# An antibody Fv against the FdxN element excision controlling factor protein

The starting design is an antibody Fv that sits on the cyanobacterial FdxN element excision controlling factor protein through its heavy chain. CDR-H1 lies along a target loop, CDR-H2 rests against a helix near the C-terminus, and CDR-H3 reaches toward a neighbouring strand. All structures and outcomes here are computed, and none has been checked by experiment.

Target: MDRVSEYRQIICQFLKDFSKDDPDARLIFDKERDRYLVLHSGWRNDYRFYGCAIHLDLIDGKVWIQQNSTEVMVDRDLEKLGVSPKDIILGFRSPEVRERLAALR

Starting design: VH: QVQLVQSGAEVKKPGASVKVSCKGSGYSFYQPDIHWVRQAPGQRLEWIGEILPDVGITYYNQKFKGRVTLTVDISASTAYMELSSLRSEDTAVYYCAREGYYDFIELKSAVWGQGTLVTVSS VL: DVVMTQSPLSLPVTPGEPASISCRSSQSLLDSNGNNDLNWYLQKPGQSPQLLIYGASNRASGVPDRFSGSGSGTDFTLKISRVEAEDVGVYYCMQSLERPFTFGQGTKVEIK

Predicted starting complex, target first:
């Protein structure tokens, strides 16, 4: 199995596990464009909630964490599941932060 | 909901150092940025710097660079600010703050610690 | 450093009446995404600052809708449509476009 196919499997399983037993979670997998999201959508009494909990893109063999509105350490969990640290991009961080991070590694 | 509890007031002599702690409760202290701000008596708020806990990157106000060190202990959910070579003009209330945290409807929230008075007297 | 200038510095108000606070920056606060990196904070007596407005016009979580922000570039306004007793304190604008992030002098709002 090539690296990109392996990363797709990891991403999909990670998001499925994250949303397990959560009836308000909506998994959105666009496998054609490699965009993977968990939305939270529902009602608490008269209050509407709707938002992205986690957004992962697979771009040129790299896993981009575009959004993390949760307390989950998504980058660390992806490493534990087999994504190489060099292939994880903190898309929610600015280019300047990402540049500084690369210089430290 | 995140709460930030800071260490207690400190009285220091010029030339000493102080280390203020900022403990978050009930949450991972990982990806929201942690800012430090001070307010001298009768003065405006002044930004000291920030730390990005997930990557360990810091940004300092140049005014304090060389005297300020920001650290975080993620496992203890505690951020630290150390200010060295204290002067009388460093007398201020020091605050930690978490900003950039969003709830489910993506409204921005911010949480500030209660403040730590540091008094520097000769 | 970006200089932030507030007016007035003292604002006595009658409860139920509107209040308006001006903030001016020494340079445009528009970022590359077209957002204004201007925030408003309230520091109530004896308390820590609390976020009221971010992005010039967006209310923070839990902030009543009597608070509104407006403006763009270098000139910004915070309005309170009907001042309540719990609204007293010092209001600060703060720019988050460029480090070091900087605050205005503060506007003390008090009941007259």

The prefixes H: and L: denote the binder's heavy and light chains, and target residues have no prefix. Numbering is sequential along each chain.

## The target loop and helix

The first candidate is H:Tyr30Ala. The tyrosine lies against Met73, Asp75 and Arg76 and hydrogen bonds to Asp75. Predicted binding is weaker, so the starting sequence remains the working design. Alanine keeps only Met73, while H:Tyr27 and H:Arg98 lose Glu71 and H:Gln31 loses Phe92. The ring probably helps seat the surrounding loop.

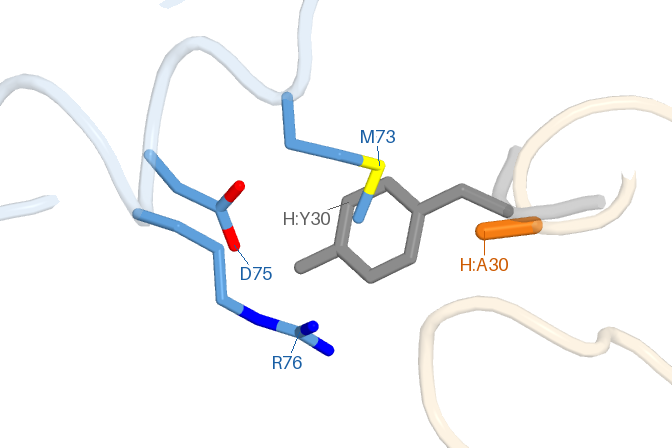
H:Tyr30Ala beside Met73, Asp75 and Arg76, with the old side chain gray, the new one orange and target residues blue. Throughout, dashed lines are the polar contacts of just the one model drawn; only those that persist from model to model count as bonds in the text.

H:Asp103Asn neutralizes a CDR-H3 residue with no stable target contact. Predicted binding is about the same, and the mutation is left out. The asparagine finds no partner either, although H:Tyr101 gains Thr70 and H:Tyr27 loses Glu71.

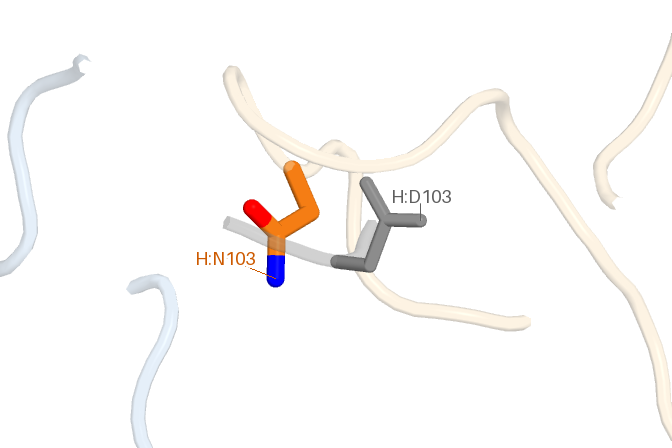
H:Asp103Asn, with no target residue near enough to draw.

H:Gln31Asn/H:Ile57Phe alters two loops. The glutamine hydrogen bonds to Asn68, touches Phe92 and bonds through its backbone to Arg93, while the isoleucine rests on Arg100 and Leu101. Predicted binding is stronger, and this becomes the working design. H:Asn31 now bonds to the backbone of Thr70, Glu71 and Val72, and H:Phe57 covers Val97, Arg100, Leu101 and Leu104. H:Ser28 loses its bond to Glu71, and H:Tyr59 its contact with Arg100. A short amide plausibly suits the exposed backbone, and a ring the largely hydrophobic helix face, but their contributions cannot be separated.

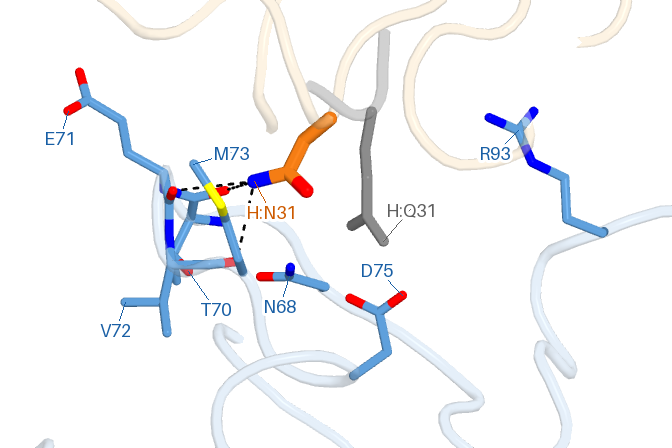
H:Gln31Asn among Asn68, Thr70, Glu71, Val72 and Arg93.

H:Val55Leu enlarges a side chain that leans on Leu101. Predicted binding hardly moves, so valine stays. Leucine also reaches Leu90, but that extra contact apparently adds little.

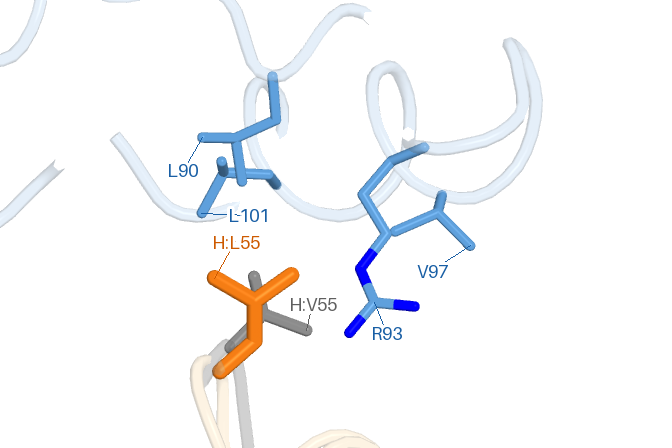
H:Val55Leu with Leu90, Arg93, Val97 and Leu101.

## CDR-H1 between Glu71 and Arg93

H:Ser28Thr adds a methyl group to a serine that only grazes Glu71. The result is stronger predicted binding, and the mutation is kept. Threonine makes backbone-mediated hydrogen bonds with Glu71 and nestles against Glu71 and Met73. H:Ile74 also meets Met73, while H:Asn31 gains Phe92 and gives up its bonds to Thr70 and Val72. The branched side chain may both fill space and steady the loop.

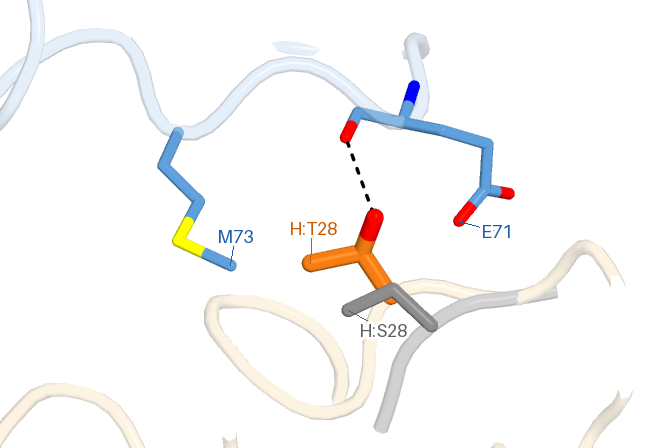
H:Ser28Thr beside Glu71 and Met73.

H:Asp33Tyr replaces an aspartate that forms a salt bridge with Arg93. Predicted binding is far weaker, and the aspartate stays. Tyrosine scarcely reaches Arg93, and H:Tyr59 loses its hydrogen bond to Glu96. Losing the charge pair is the likely cause, though the added bulk may contribute.

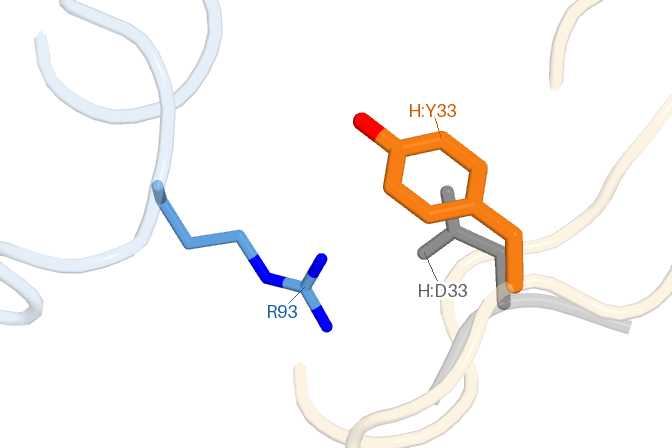
H:Asp33Tyr next to Arg93.

H:Tyr27Lys puts a positive charge where the tyrosine now just brushes Glu71. This leaves predicted binding essentially unchanged and is not adopted. Lysine lies against Glu71 without forming a salt bridge. H:Asn31 trades Asn68 and Phe92 for the backbone of Thr70 and Val72, and H:Thr28 loses a bond to Glu71, so gains and losses may cancel.

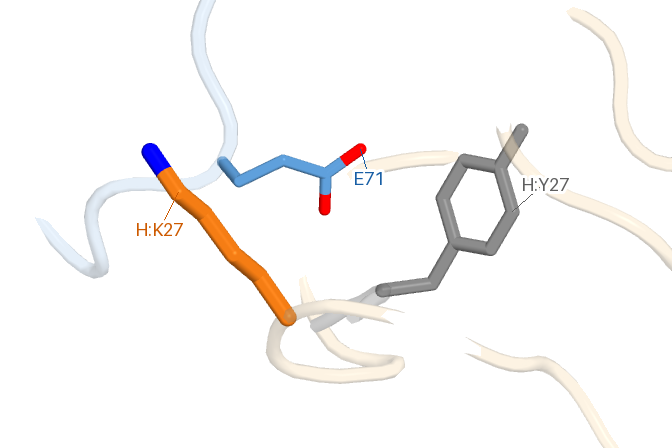
H:Tyr27Lys next to Glu71.

H:Thr28Tyr/H:Asn31Tyr replaces the threonine on Glu71 and Met73 and the asparagine that contacts Asn68, Phe92 and Arg93. Predicted binding weakens, and neither mutation is kept. H:Tyr31 makes broad contact with Asn68, Met73, Asp75 and Phe92, with new hydrogen bonds to Val74 and Asp75. H:Tyr28 keeps the packing but loses the bonds to Glu71, and H:Ile74 leaves Met73. Those losses may outweigh the added surface, though either ring could be responsible.

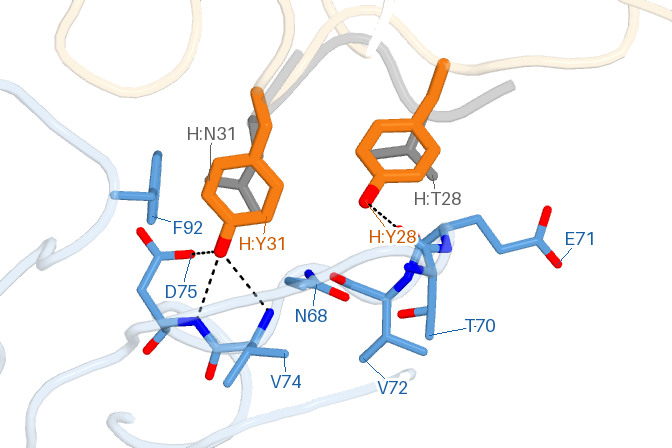
H:Thr28Tyr/H:Asn31Tyr with Asn68, Glu71, Val74, Asp75 and Phe92.

H:Tyr30Ile/H:Asn31Tyr changes that same asparagine together with the tyrosine on Met73, Asp75 and Arg76. Here predicted binding is much weaker, and the working design stands. The complex cannot be modelled reliably enough to read new contacts. The result fits the earlier cost of removing H:Tyr30, but does not isolate it.

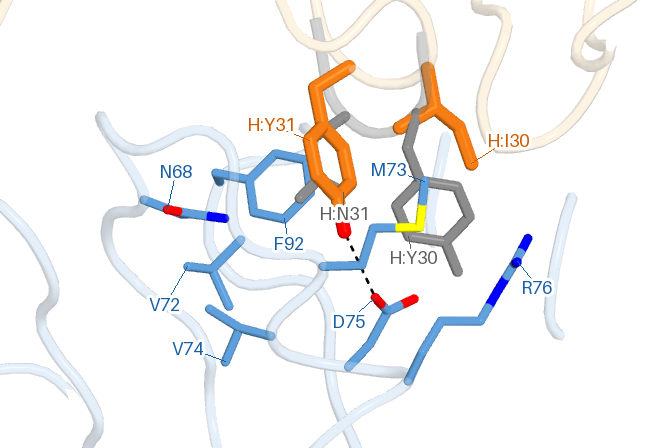
H:Tyr30Ile/H:Asn31Tyr with Asn68, Met73, Asp75, Arg76 and Phe92.

H:Pro32Tyr replaces a proline that has no lasting contact with the target. Predicted binding strengthens, and the tyrosine joins the working design. It touches Glu71 only lightly in this model. H:Asn31 switches from Asn68, Phe92 and Arg93 to the backbone of Thr70 and Val72, and H:Tyr59 gains contact with Val97. Removing proline's backbone restriction may let the loop settle differently.

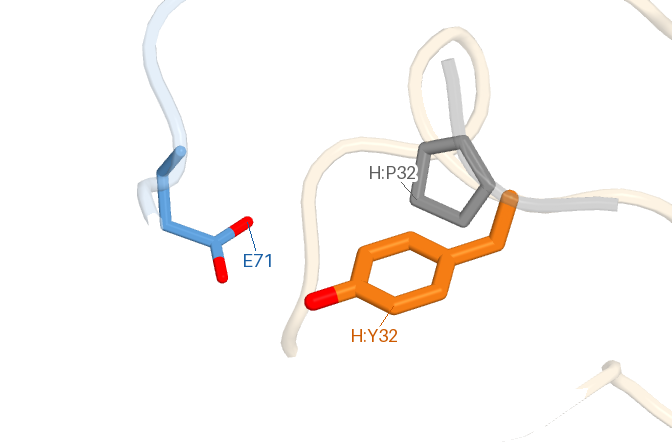
H:Pro32Tyr beside Glu71.

## CDR-H3 and the neighbouring loops

H:Thr58Ala/H:Ser109Ala trims two hydroxyl-bearing residues. The threonine bonds to Arg100 through its backbone, and the serine has no regular target partner. Predicted binding is stronger, so both mutations carry forward. H:Ala58 keeps the backbone bond and H:Ala109 stays off the target, so the contacts do not explain the gain.

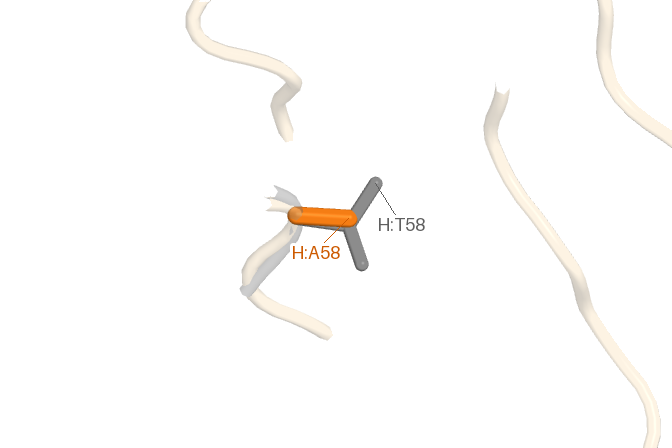
H:Thr58Ala, with no target residue within drawing range.

H:Asn31Met/H:Ile105Tyr removes the amide bonded to Thr70 and Val72 and an isoleucine that skims His40. Predicted binding falls sharply, and the pair is dropped. The Fv shifts on the target, with H:Met31 against Asn68 and Phe92 and H:Tyr105 making no stable contact. H:Thr28 exchanges much of its hold on Glu71 for Ser69 and Thr70. Methionine cannot supply the amide's hydrogen bonds, which may let the loop slip, but H:Tyr105 could also contribute.

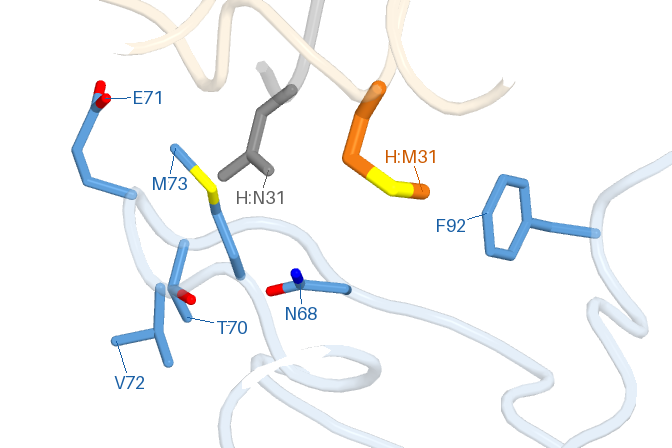
H:Asn31Met among Asn68, Thr70, Glu71, Val72 and Phe92.

H:Asp103Asn is now tried on the current working design, where the aspartate lightly touches Ser69. Predicted binding stays level, and aspartate is retained. Asparagine only brushes Tyr47 and Tyr50, suggesting that this charge matters little.

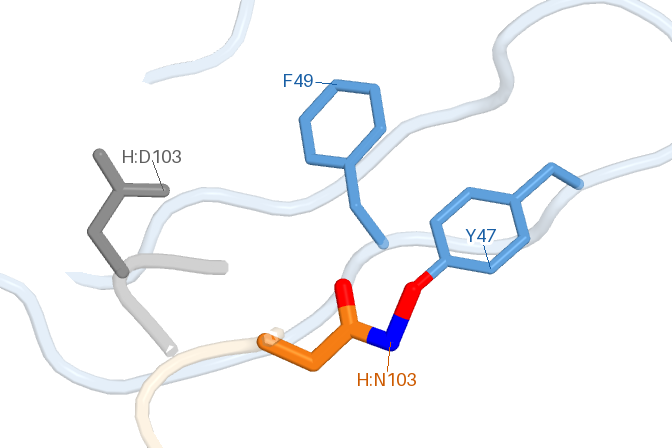
H:Asp103Asn near Tyr47 and Phe49, with the old binder laid onto the new pose.

H:Gly100Glu adds an acidic side chain at a position that does not engage the target. There is no appreciable change in predicted binding, so glycine remains. The glutamate also lacks a target partner, which probably explains the indifference.

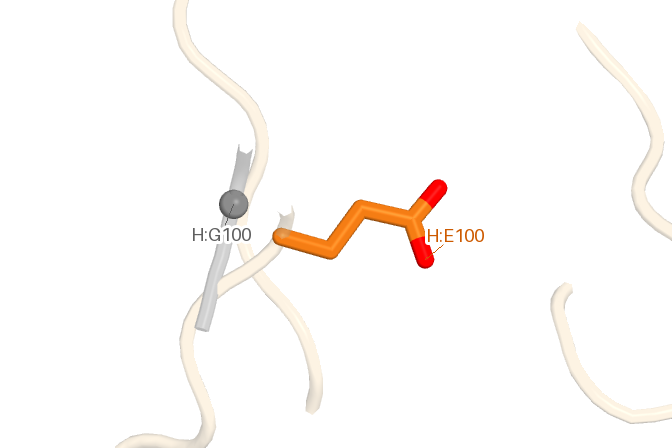
H:Gly100Glu, with no target residue close enough to show.

H:Tyr27Asn shortens the side chain that grazes Glu71. Predicted binding comes out weaker, and tyrosine is kept. Asparagine still grazes Glu71, but its neighbour H:Thr28 loses hydrogen bonds to Glu71 and its contact with Met73. Since lysine is tolerated here, a long side chain may help support that neighbour.

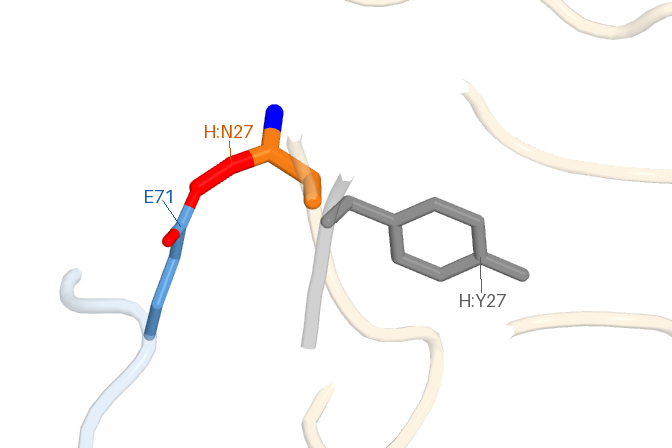
H:Tyr27Asn beside Glu71.

H:Ala110Gly removes a methyl group that makes no persistent target contact. Predicted binding is much the same, and alanine stays. Glycine is likewise unengaged, as expected for a position outside the interface.

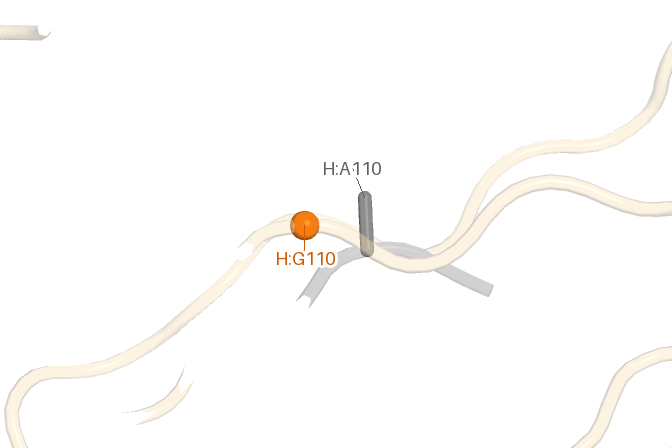
H:Ala110Gly, with no target residue near enough to appear.

## The interface as a whole

The best design carries H:Ser28Thr/H:Gln31Asn/H:Pro32Tyr/H:Ile57Phe/H:Thr58Ala/H:Ser109Ala. Its predicted binding is far stronger than that of the starting design, and its interface is modelled with confidence.

Final design: VH: QVQLVQSGAEVKKPGASVKVSCKGSGYTFYNYDIHWVRQAPGQRLEWIGEILPDVGFAYYNQKFKGRVTLTVDISASTAYMELSSLRSEDTAVYYCAREGYYDFIELKAAVWGQGTLVTVSS VL: DVVMTQSPLSLPVTPGEPASISCRSSQSLLDSNGNNDLNWYLQKPGQSPQLLIYGASNRASGVPDRFSGSGSGTDFTLKISRVEAEDVGVYYCMQSLERPFTFGQGTKVEIK

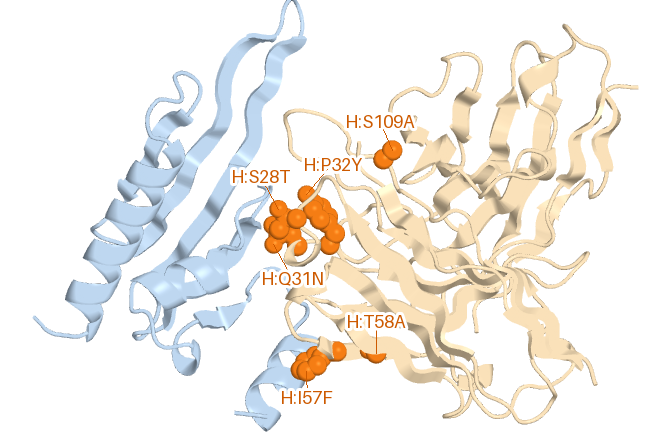
The final complex, with the target pale blue, the binder pale orange and the side chains that differ from the start as orange spheres.

Along the target stretch from Thr70 to Arg76, the predictions favor compact hydrogen-bonding residues interspersed with tyrosines. H:Thr28 holds Glu71 and Met73, and H:Asn31 bonds to the exposed backbone. H:Tyr30 covers Met73, Asp75 and Arg76, while H:Tyr32, in the final model, both touches and hydrogen bonds to Glu71. A long side chain at H:27 appears to support this arrangement.

At Arg93 they favor negative charge, supplied by H:Asp33 and by H:Asp54, which is never varied. The helix from Glu96 to Leu104 takes hydrophobic and aromatic side chains: H:Leu52, H:Val55, H:Phe57 and H:Tyr59, the last also bonding to Glu96. H:58 meets Arg100 through its backbone, so alanine suffices. In CDR-H3, H:Phe104 rests on Tyr50, Gly51 and Cys52, while the single mutations at H:100, H:103 and H:110 make little difference.

The predictions argue against removing the ring at H:30, replacing the acid at H:33 with an aromatic, or shortening H:27 to asparagine. Bulky replacements for H:Asn31 also fare poorly, although each is tested alongside another mutation. On this target, added contact seems to pay only when the salt bridges to Arg93 and the hydrogen bonding around Glu71 are maintained.